# Questions at the Interface: a Minibinder for a DUF4364 Protein

## The two chains and the site

The target is a DUF4364 domain-containing protein from the TACK group, possibly a single domain of it.

Target sequence: MIKKRTYLDIIAEILSAASVNEGVKKTHIMYRVNLSYNQLHYYLNFLTELNLLETVELSKSKVYKITSKGKEFLKEYEKIGKILTKSST

The binder is a 92-residue minibinder.

Starting binder sequence: DLDIIRELLDDLERRIRNLSIDEIERLFRKYFRIFNRLIFGLGFGGDDDDDDDFKELFKSLLKAIRKNGNPVDVVISFVRIMRLLLDKKQQQ

Predicted structure:
């Protein structure tokens, strides 16, 4: 049975993709998380307004970087994920 | 509406150590539709598929807590996730 990703799953994947020290471009996030352009735009705006993600201007481009608030989200999300994995096995 | 959810989360975090797993499950089930509607916006348009997936996630979470015997940390983590999403600057 194929399970759809929940809203929380998508947010966690975006934040994980943006956990690189130098940040990542939005096209990298779109590919890594398998998002449509409309989904990508929605989630990036949502996460930056909540300060889970921040934008960083580089010399030629804009990148997205996880914030400390975003890292807290991932930490708590991973705790829940580990519990769900244990119960299924 | 957001104030109601914030008060619920505050009450849960304050009392979670004194609630049984069955009481936690009843509270989550009772307020699940409110959480989904106000935080994620998935239920307002009648999007049944997304609502069912989120509901199934909640049920799986609660059953896993009962099976693995560490409910307080998992529920606290869930409350913290919900608080991170309840920033008053963002409604979408």
């Amino acid at each position: 049975m194929i399970k759809k990703r929940t809203y929380l799953d998508i947010i966690a994947e975006i934040l994980s993709a943006a956990s690189v020290n130098e940040g990542v471009k939005k096209t990298h996030i779109m590919y890594r998380v398998n998002l449509s352009y409309n989904q990508l735009h929605y989630y990036l705006n949502f996460l930056t307004e909540l300060n889970l993600l921040e934008t960083v201007e580089l010399s030629k481009s804009k990148v997205y970087k996880i914030t400390s608030k975003g890292k807290e989200f991932l930490k708590e999300y991973e705790k829940i994920g580990k519990i769900l994995t244990k119960s299924s096995t | 509406d957001l104030d109601i959810i914030r008060e619920l989360l505050d009450d849960l975090e304050r009392r979670i150590r004194n609630l049984s797993i069955d009481e936690i499950e009843r509270l989550f089930r009772k307020y699940f539709r409110i959480f989904n509607r106000l935080i994620f916006g998935l239920g307002f348009g009648g999007d049944d598929d997304d609502d069912d997936d989120f509901k199934e996630l909640f049920k799986s979470l609660l059953k896993a807590i009962r099976k693995n015997g560490n409910p307080v940390d998992v529920v606290i983590s869930f409350v913290r996730i919900m608080r991170l999403l309840l920033d008053k600057k963002q409604q979408q």

Where do the two meet? The target offers a largely greasy surface built from helices, with L8, I11, F46, F73, I80, I83 and L84 among its residues and the tyrosines Y7, Y42 and Y43 alongside. Charged residues surround it: K4 and R5 in a loop, and K69, E72, E76 and K79 on helices. On the starting binder, helix 4 supplies most of the contacts. I81 and L84 pack against F73, while R80 forms a salt bridge with E76.

No laboratory measurement stands behind anything here: the structures and the outcomes are all computed.

## The head of helix 3, near K4

Is the D53→A variant predicted to be the better binder here?

Yes, it is predicted better, and it becomes the current lead. D53 ends a run of seven aspartates and packs against the target's K4. A53 only grazes R5 and T6, and A64 loses its packing on L84. The contacts shrink, so they don't explain the gain; relief of crowded negative charge is one possible reason.

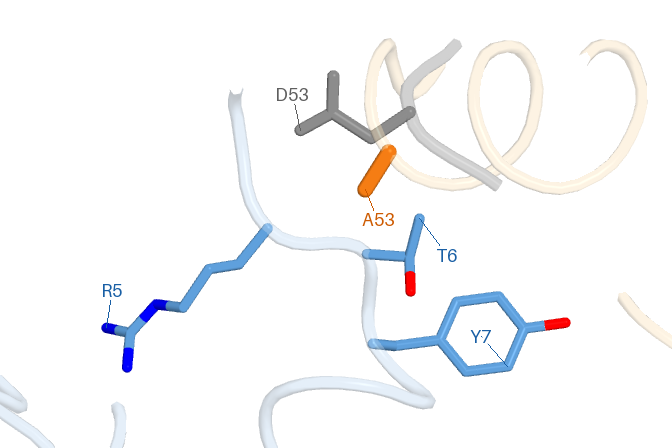
Close-up of D53→A, the old binder laid onto the new pose, with the old side chain in gray, the new one in orange and the target's R5, T6 and Y7 in blue. In every panel, a dashed line is a polar contact in that particular model; the text follows the consensus of the predictions, so the two can differ.

True or false: A53→Q would cost the binder some of its predicted binding to the target.

True; binding is predicted to be lost, and the current lead stays. Q53 packs on K4, which A53 does not reach, yet the extra contact brings no predicted benefit. Like alanine, glutamine is uncharged, so the difference may lie in size and polarity: a small side chain seems to suit this spot better than a long polar one.

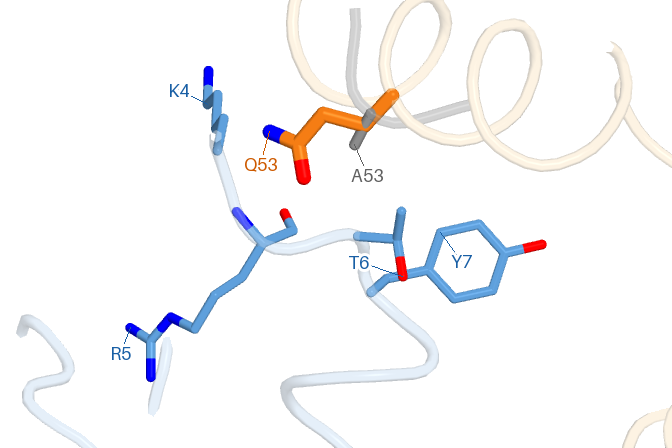
Close-up of A53→Q, with the target's K4, R5, T6 and Y7 in blue.

## Helix 4 against F73, I80 and I83

Compare the F40→M/D52→T/I81→H variant with the current lead: which is predicted to bind the target more tightly?

The current lead does, by a wide margin, and it is kept. In it, F40 on helix 2 packs on Y7, D52 has no lasting contact, and I81 on helix 4 packs on L8, F73 and E76. The candidate's placement on the target is too uncertain for its new contacts to be read. Polar histidine may sit poorly beside L8 and F73, but three replacements came together and none can be singled out.

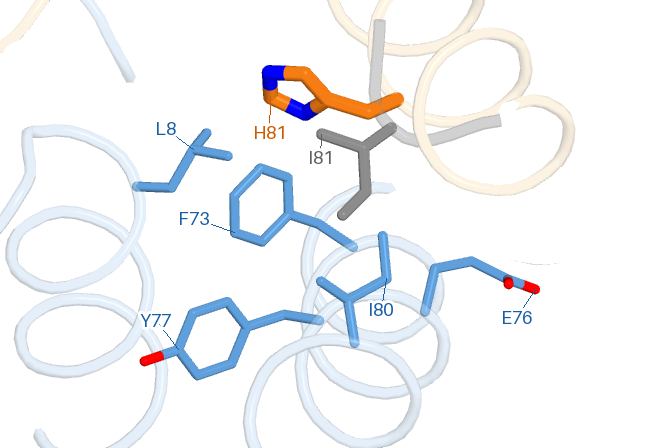
Close-up of I81→H, the variant laid onto the earlier design's pose, with the target's L8, F73, E76, Y77 and I80 in blue.

Is the V74→L variant predicted to be a stronger or weaker binder than the current lead?

Stronger, and it becomes the new lead. On helix 4, V74 packs on the target's I83; L74 packs on both I80 and I83. Elsewhere, I39 gains packing on Y7 and S77 on E76, while L84 loses a backbone hydrogen bond to K69. The likely reason is size: leucine offers more greasy surface to two greasy neighbors.

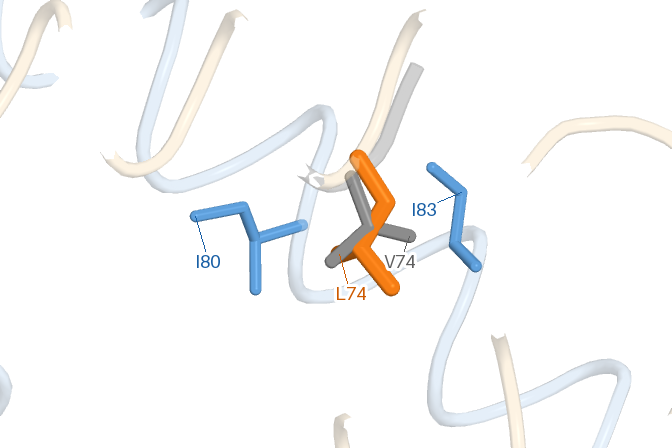
Close-up of V74→L, with the target's I80 and I83 in blue.

## Helix 3 and the loop before it

Is the L57→S variant predicted to be the better binder?

No, it is predicted worse, and the lead is unchanged. L57, on helix 3, packs on the target's T6, which S57 only grazes. L84 regains its backbone hydrogen bond to K69, but I39 loses Y7, L42 loses F46 and F44 loses Y42. Serine is smaller and more polar, so it probably fills this contact less well.

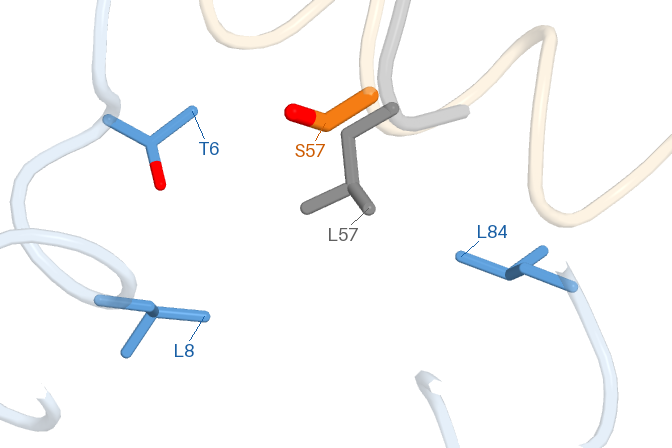
Close-up of L57→S, with the target's T6, L8 and L84 in blue.

True or false: F44→I/D50→N/F54→Q would cost the binder some of its predicted binding.

False; binding is predicted to be retained, at about the same level, and the lead stays. In the loop, F44 packs on Y7, Y42 and Y43; I44 packs on Y7, Y42 and F46 and adds a backbone hydrogen bond to Y42. On helix 3, D50's hydrogen bond to Y7 gives way to one from N50's side chain to the backbone of R5. Q54 still packs on Y7 but drops T6. D49 gains a salt bridge with K4, and F78 packs on I80. Gains and losses may cancel, though the mixture hides each one's share.

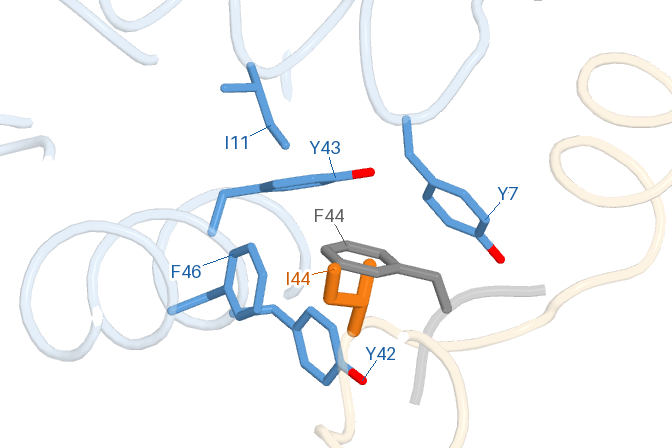
Close-up of F44→I, with the target's Y7, I11, Y42, Y43 and F46 in blue.

## The charged edge at E76

Compare the A64→Y/R80→H/D87→I variant with the current lead: which is predicted to bind more tightly?

The current lead does, so it stays. The binder's R80 forms a salt bridge with E76, despite having the like-charged K79 nearby; H80 keeps only a hydrogen bond and packing there. Y64 packs on I83 where A64 lightly touches I83, L84 and S87, and I87 packs on L50 where D87 skims K69. F54 gains L8 and F78 gains I80, but L57 loses T6. The lost salt bridge may matter, but this group cannot prove it.

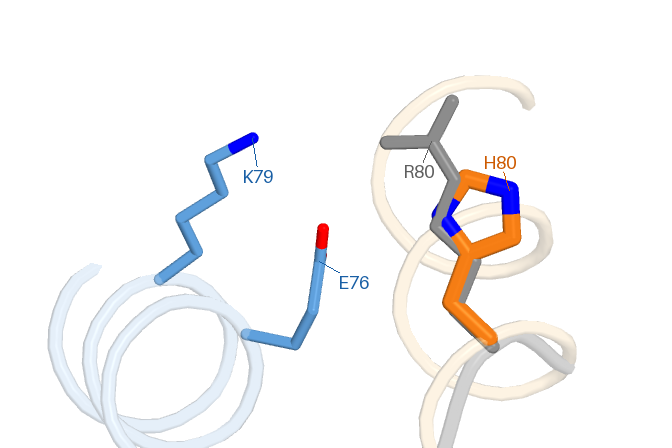
Close-up of R80→H, with the target's E76 and K79 in blue.

Is the R80→Y variant predicted to be a stronger or weaker binder than the current lead?

Weaker, and the lead holds. Y80 still packs on E76 and makes a hydrogen bond to E72, but the salt bridge with E76 is gone. This candidate changes nothing else, so the drop belongs to this position. Tyrosine has no positive charge to set against the target's acids, which is the probable reason.

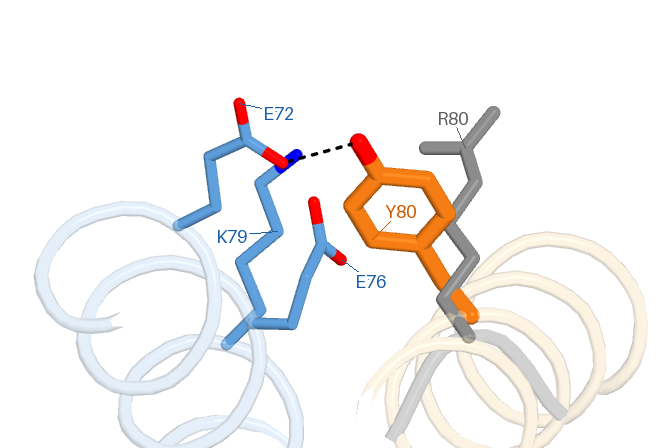
Close-up of R80→Y, with the target's E72, E76 and K79 in blue.

## Helix 2 at Y7, and its neighbors

Is the N36→A/I39→M/L84→I variant predicted to be the better binder?

Yes, it is predicted better, and it takes over as the lead. On helix 2, N36 has no lasting contact and A36 brushes Y7, while M39 packs on Y7 just as I39 does. On helix 4, I84 keeps K69, E72 and F73 and adds L52. L85 gains I11, but L42 loses F46 and L74 loses I80. Wider greasy contact at I84 may help, though the three replacements cannot be separated.

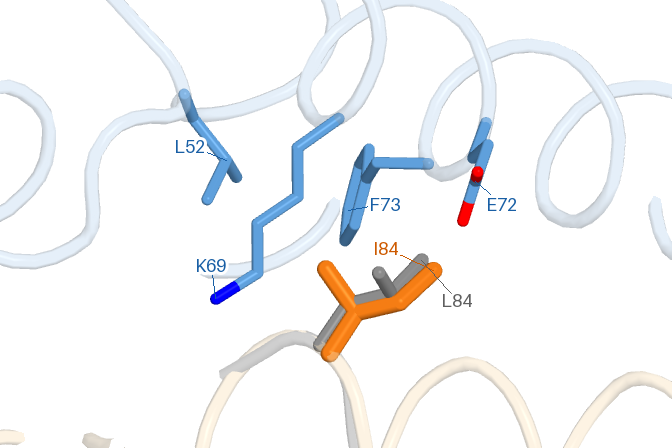
Close-up of L84→I, with the target's L52, K69, E72 and F73 in blue.

True or false: F44→I/L57→R/A64→V would cost the binder some of its predicted binding.

True, and the predicted loss is large; the lead is kept. F44 now packs on Y7, Y42, Y43 and F46, whereas I44 holds only Y42. R57 trades packing on T6 for a salt bridge with the target's D9, and V64 packs on L84. M39 gains L8, and L74 and F78 gain I80, but F35 loses Y7 and L8, and L85 loses I11. The lost greasy and aromatic contact probably outweighs the new salt bridge, with no single replacement to blame.

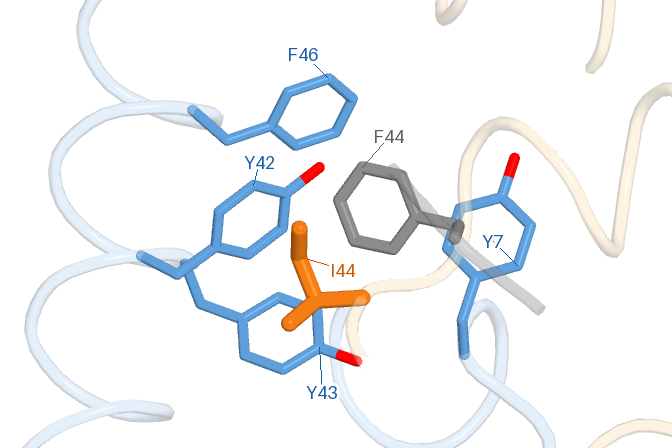
Close-up of F44→I, with the target's Y7, Y42, Y43 and F46 in blue.

## L84, the aromatic cluster and I80

Compare the S60→Q variant with the current lead: which is predicted to bind more tightly?

Neither; they look equivalent, and the lead stays. S60 on helix 3 lightly touches the target's L84, and so does Q60. A longer polar side chain probably gains little from a greasy neighbor.

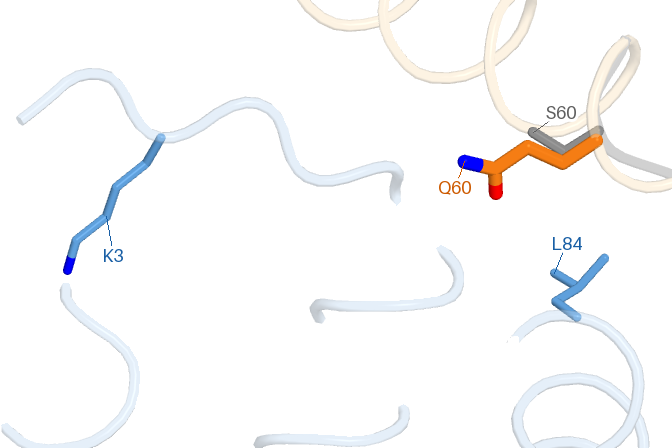
Close-up of S60→Q, with the target's K3 and L84 in blue.

Is the F44→I variant, with no other replacement, predicted to be a stronger or weaker binder than the current lead?

Far weaker, so the lead remains. I44 keeps Y7 and Y42 but loses Y43 and F46. L74 gains I80 and D87 gains a salt bridge with K69, while F54 loses T6 and L85 loses I11. Isoleucine is smaller and has no aromatic ring, which probably suits this cluster less. The same replacement sat in a group that came out even against an earlier lead, so its cost may depend on its surroundings.

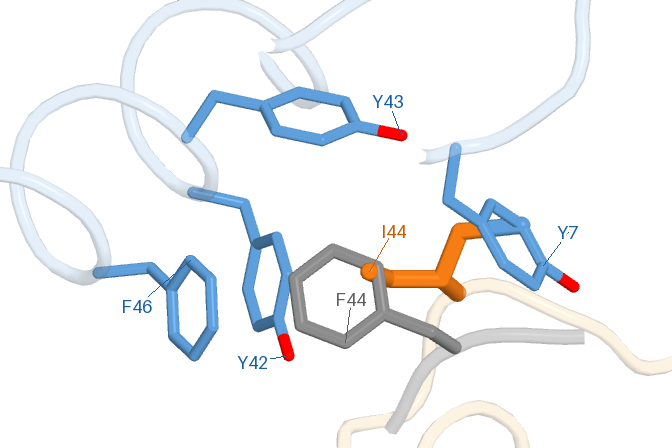
Close-up of F44→I as a lone replacement, with the target's Y7, Y42, Y43 and F46 in blue.

Is the F78→H variant predicted to be the better binder?

No, it is predicted far worse, and the lead stands. The contacts don't explain this: F78 on helix 4 only skims the target's I80, while H78 packs on it, and L74 gains I80 too. The one listed loss is F35's packing on L8. Histidine is more polar than phenylalanine, so it may disturb greasy packing inside the binder itself.

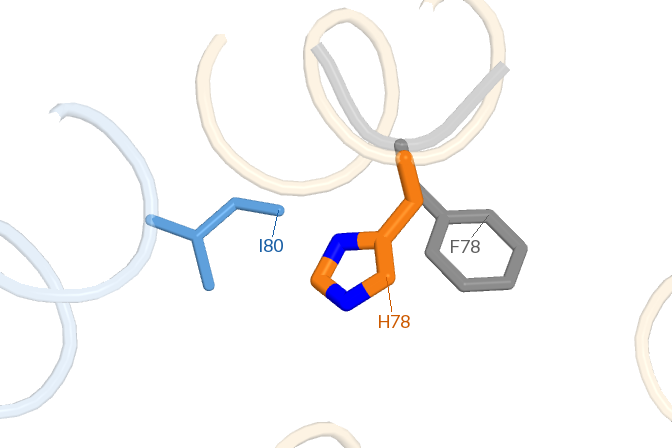
Close-up of F78→H, with the target's I80 in blue.

## Helix 3 and the loops beyond

True or false: D50→S/L61→M/N70→D would cost the binder some of its predicted binding.

False; it is predicted to gain binding, and it becomes the lead. S50 lightly touches R5 and Y7, where D50 has no lasting contact. M61 packs on L84 as L61 does, and D70, in the loop before helix 4, packs on I83 where N70 only grazes it. A53 also gains R5, S60 gains L84 and L74 gains I80. The broader packing fits the gain, but credit cannot be divided among the three.

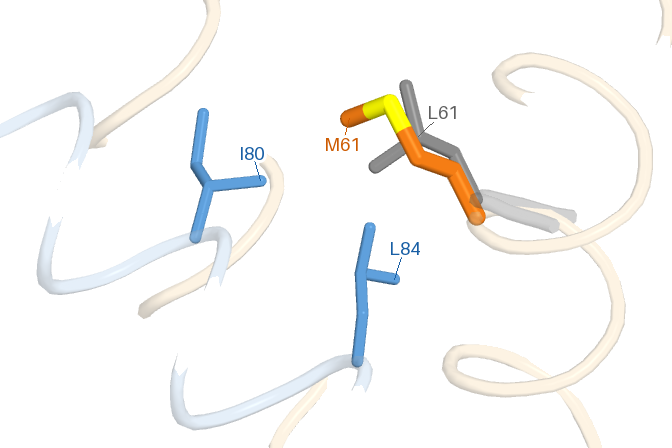
Close-up of L61→M, with the target's I80 and L84 in blue.

Compare the E7→S/F44→I/I81→A variant with the current lead: which is predicted to bind more tightly?

The current lead does, by a large margin, and it is retained. Position 7, on helix 1, has no lasting contact before or after. I44 keeps Y7, Y42 and F46, adds a backbone hydrogen bond to Y42 and loses Y43. A81 keeps F73 but loses E76 and Y77. G43 and D87 gain backbone hydrogen bonds to Y42 and K69, and M82 packs on L8; F35 loses Y7 and L8, and L42 its backbone hydrogen bond to Y42. Two smaller side chains probably leave less packing, but their shares are unknown.

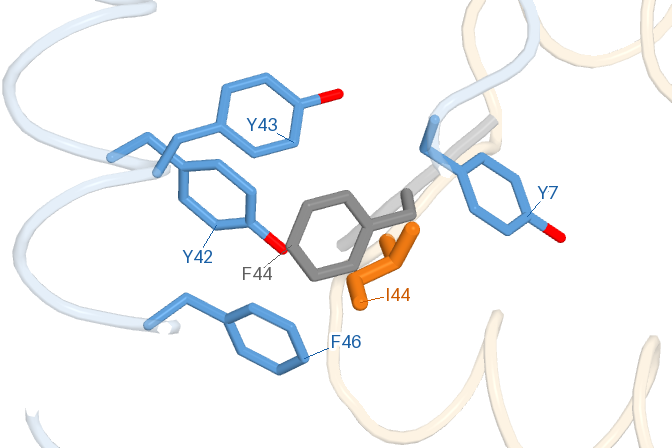
Close-up of F44→I from the E7→S/F44→I/I81→A variant, with the target's Y7, Y42, Y43 and F46 in blue.

Is the F54→A/G69→K/Q91→N variant predicted to be a stronger or weaker binder than the current lead?

Neither; it is predicted about on par, and the lead stays. F54 packs on T6 and Y7, while A54 only grazes T6. In the loops, the binder's K69 packs on the target's K86 and S87, and N91 packs on L50 and hydrogen-bonds to its backbone and to the target's K69. The new polar contacts may offset the lost aromatic one.

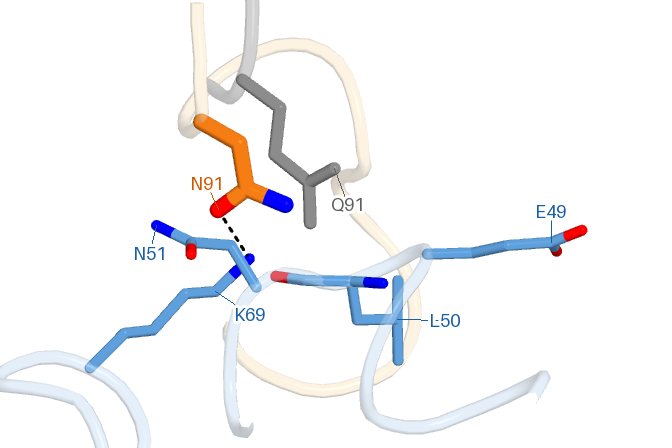
Close-up of Q91→N, with the target's E49, L50, N51 and K69 in blue.

Is the F44→L/D52→P/R80→I variant predicted to be the better binder?

No, it is predicted worse, and the lead is unchanged. L44 still packs on Y7, Y42, Y43 and F46. P52 loses D52's salt bridge with K4, and the binder's I80 packs on E76 without R80's salt bridge. K67 gains S87, while D49 loses K4 and A53 loses R5. Two lost charge pairs are a likely reason, though the changes remain entangled.

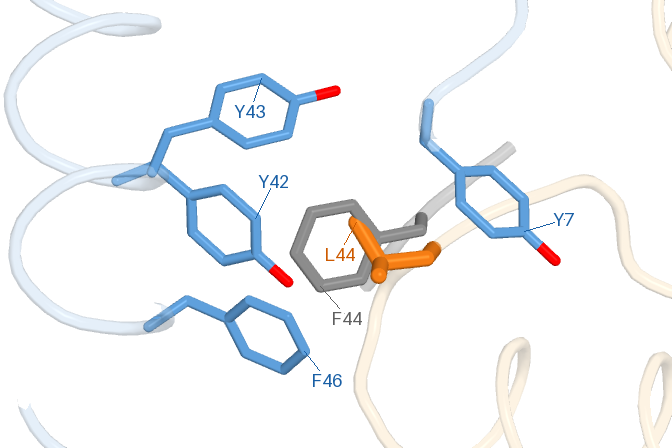
Close-up of F44→L, with the target's Y7, Y42, Y43 and F46 in blue.

## The best design

Which design leads overall? It is the D50→S/L61→M/N70→D candidate, which also carries D53→A, V74→L, N36→A, I39→M and L84→I. It is predicted to bind far better than the start.

Best binder sequence: DLDIIRELLDDLERRIRNLSIDEIERLFRKYFRIFARLMFGLGFGGDDDSDDAFKELFKSMLKAIRKNGDPVDLVISFVRIMRILLDKKQQQ

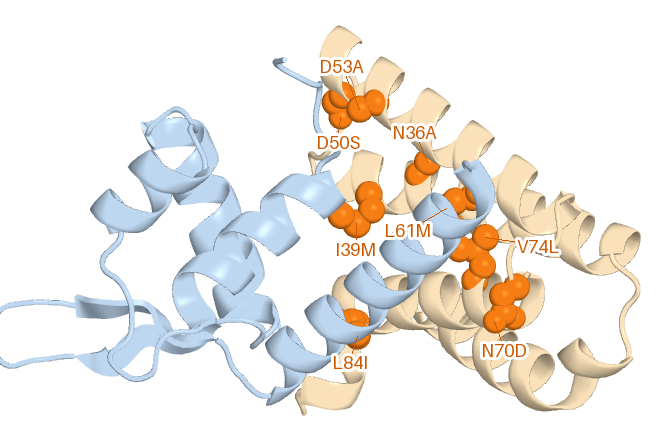
The whole final complex, with the target in pale blue, the binder in pale orange and the side chains that differ from the start as orange spheres.

## What this target wants from a binder

Which positions carry the interface? The predictions favor phenylalanine at 44, facing Y7, Y42, Y43 and F46. Isoleucine alone there is predicted far worse, although one group containing it came out even; leucine has been tried only in a losing group.

Arginine is favored at 80, opposite E76: tyrosine alone is predicted worse, and the groups with histidine or isoleucine also fall behind. Acids at 49 and 52 can pair with K4, but their value is not isolated.

Where does greasy bulk help? Leucine is favored over valine at 74, against I80 and I83, and over serine at 57, near T6. Phenylalanine is favored over histidine at 78, for reasons the contacts leave open. Isoleucine at 81 looks worth keeping beside F73, since groups with histidine or alanine there fare far worse, but that evidence is shared.

Where is there freedom? Position 53 favors small alanine over aspartate or glutamine. Position 60 accepts serine or glutamine about equally, and 54 may tolerate change, judging only from groups. A36, M39, S50, M61, D70 and I84 belong to winning groups, so their separate worth is unknown.

What should be avoided? The predictions speak against shrinking the side chain at 44 or 57, removing the positive charge at 80, and counting contacts as proof: Q53 and H78 both gain packing and are still predicted worse.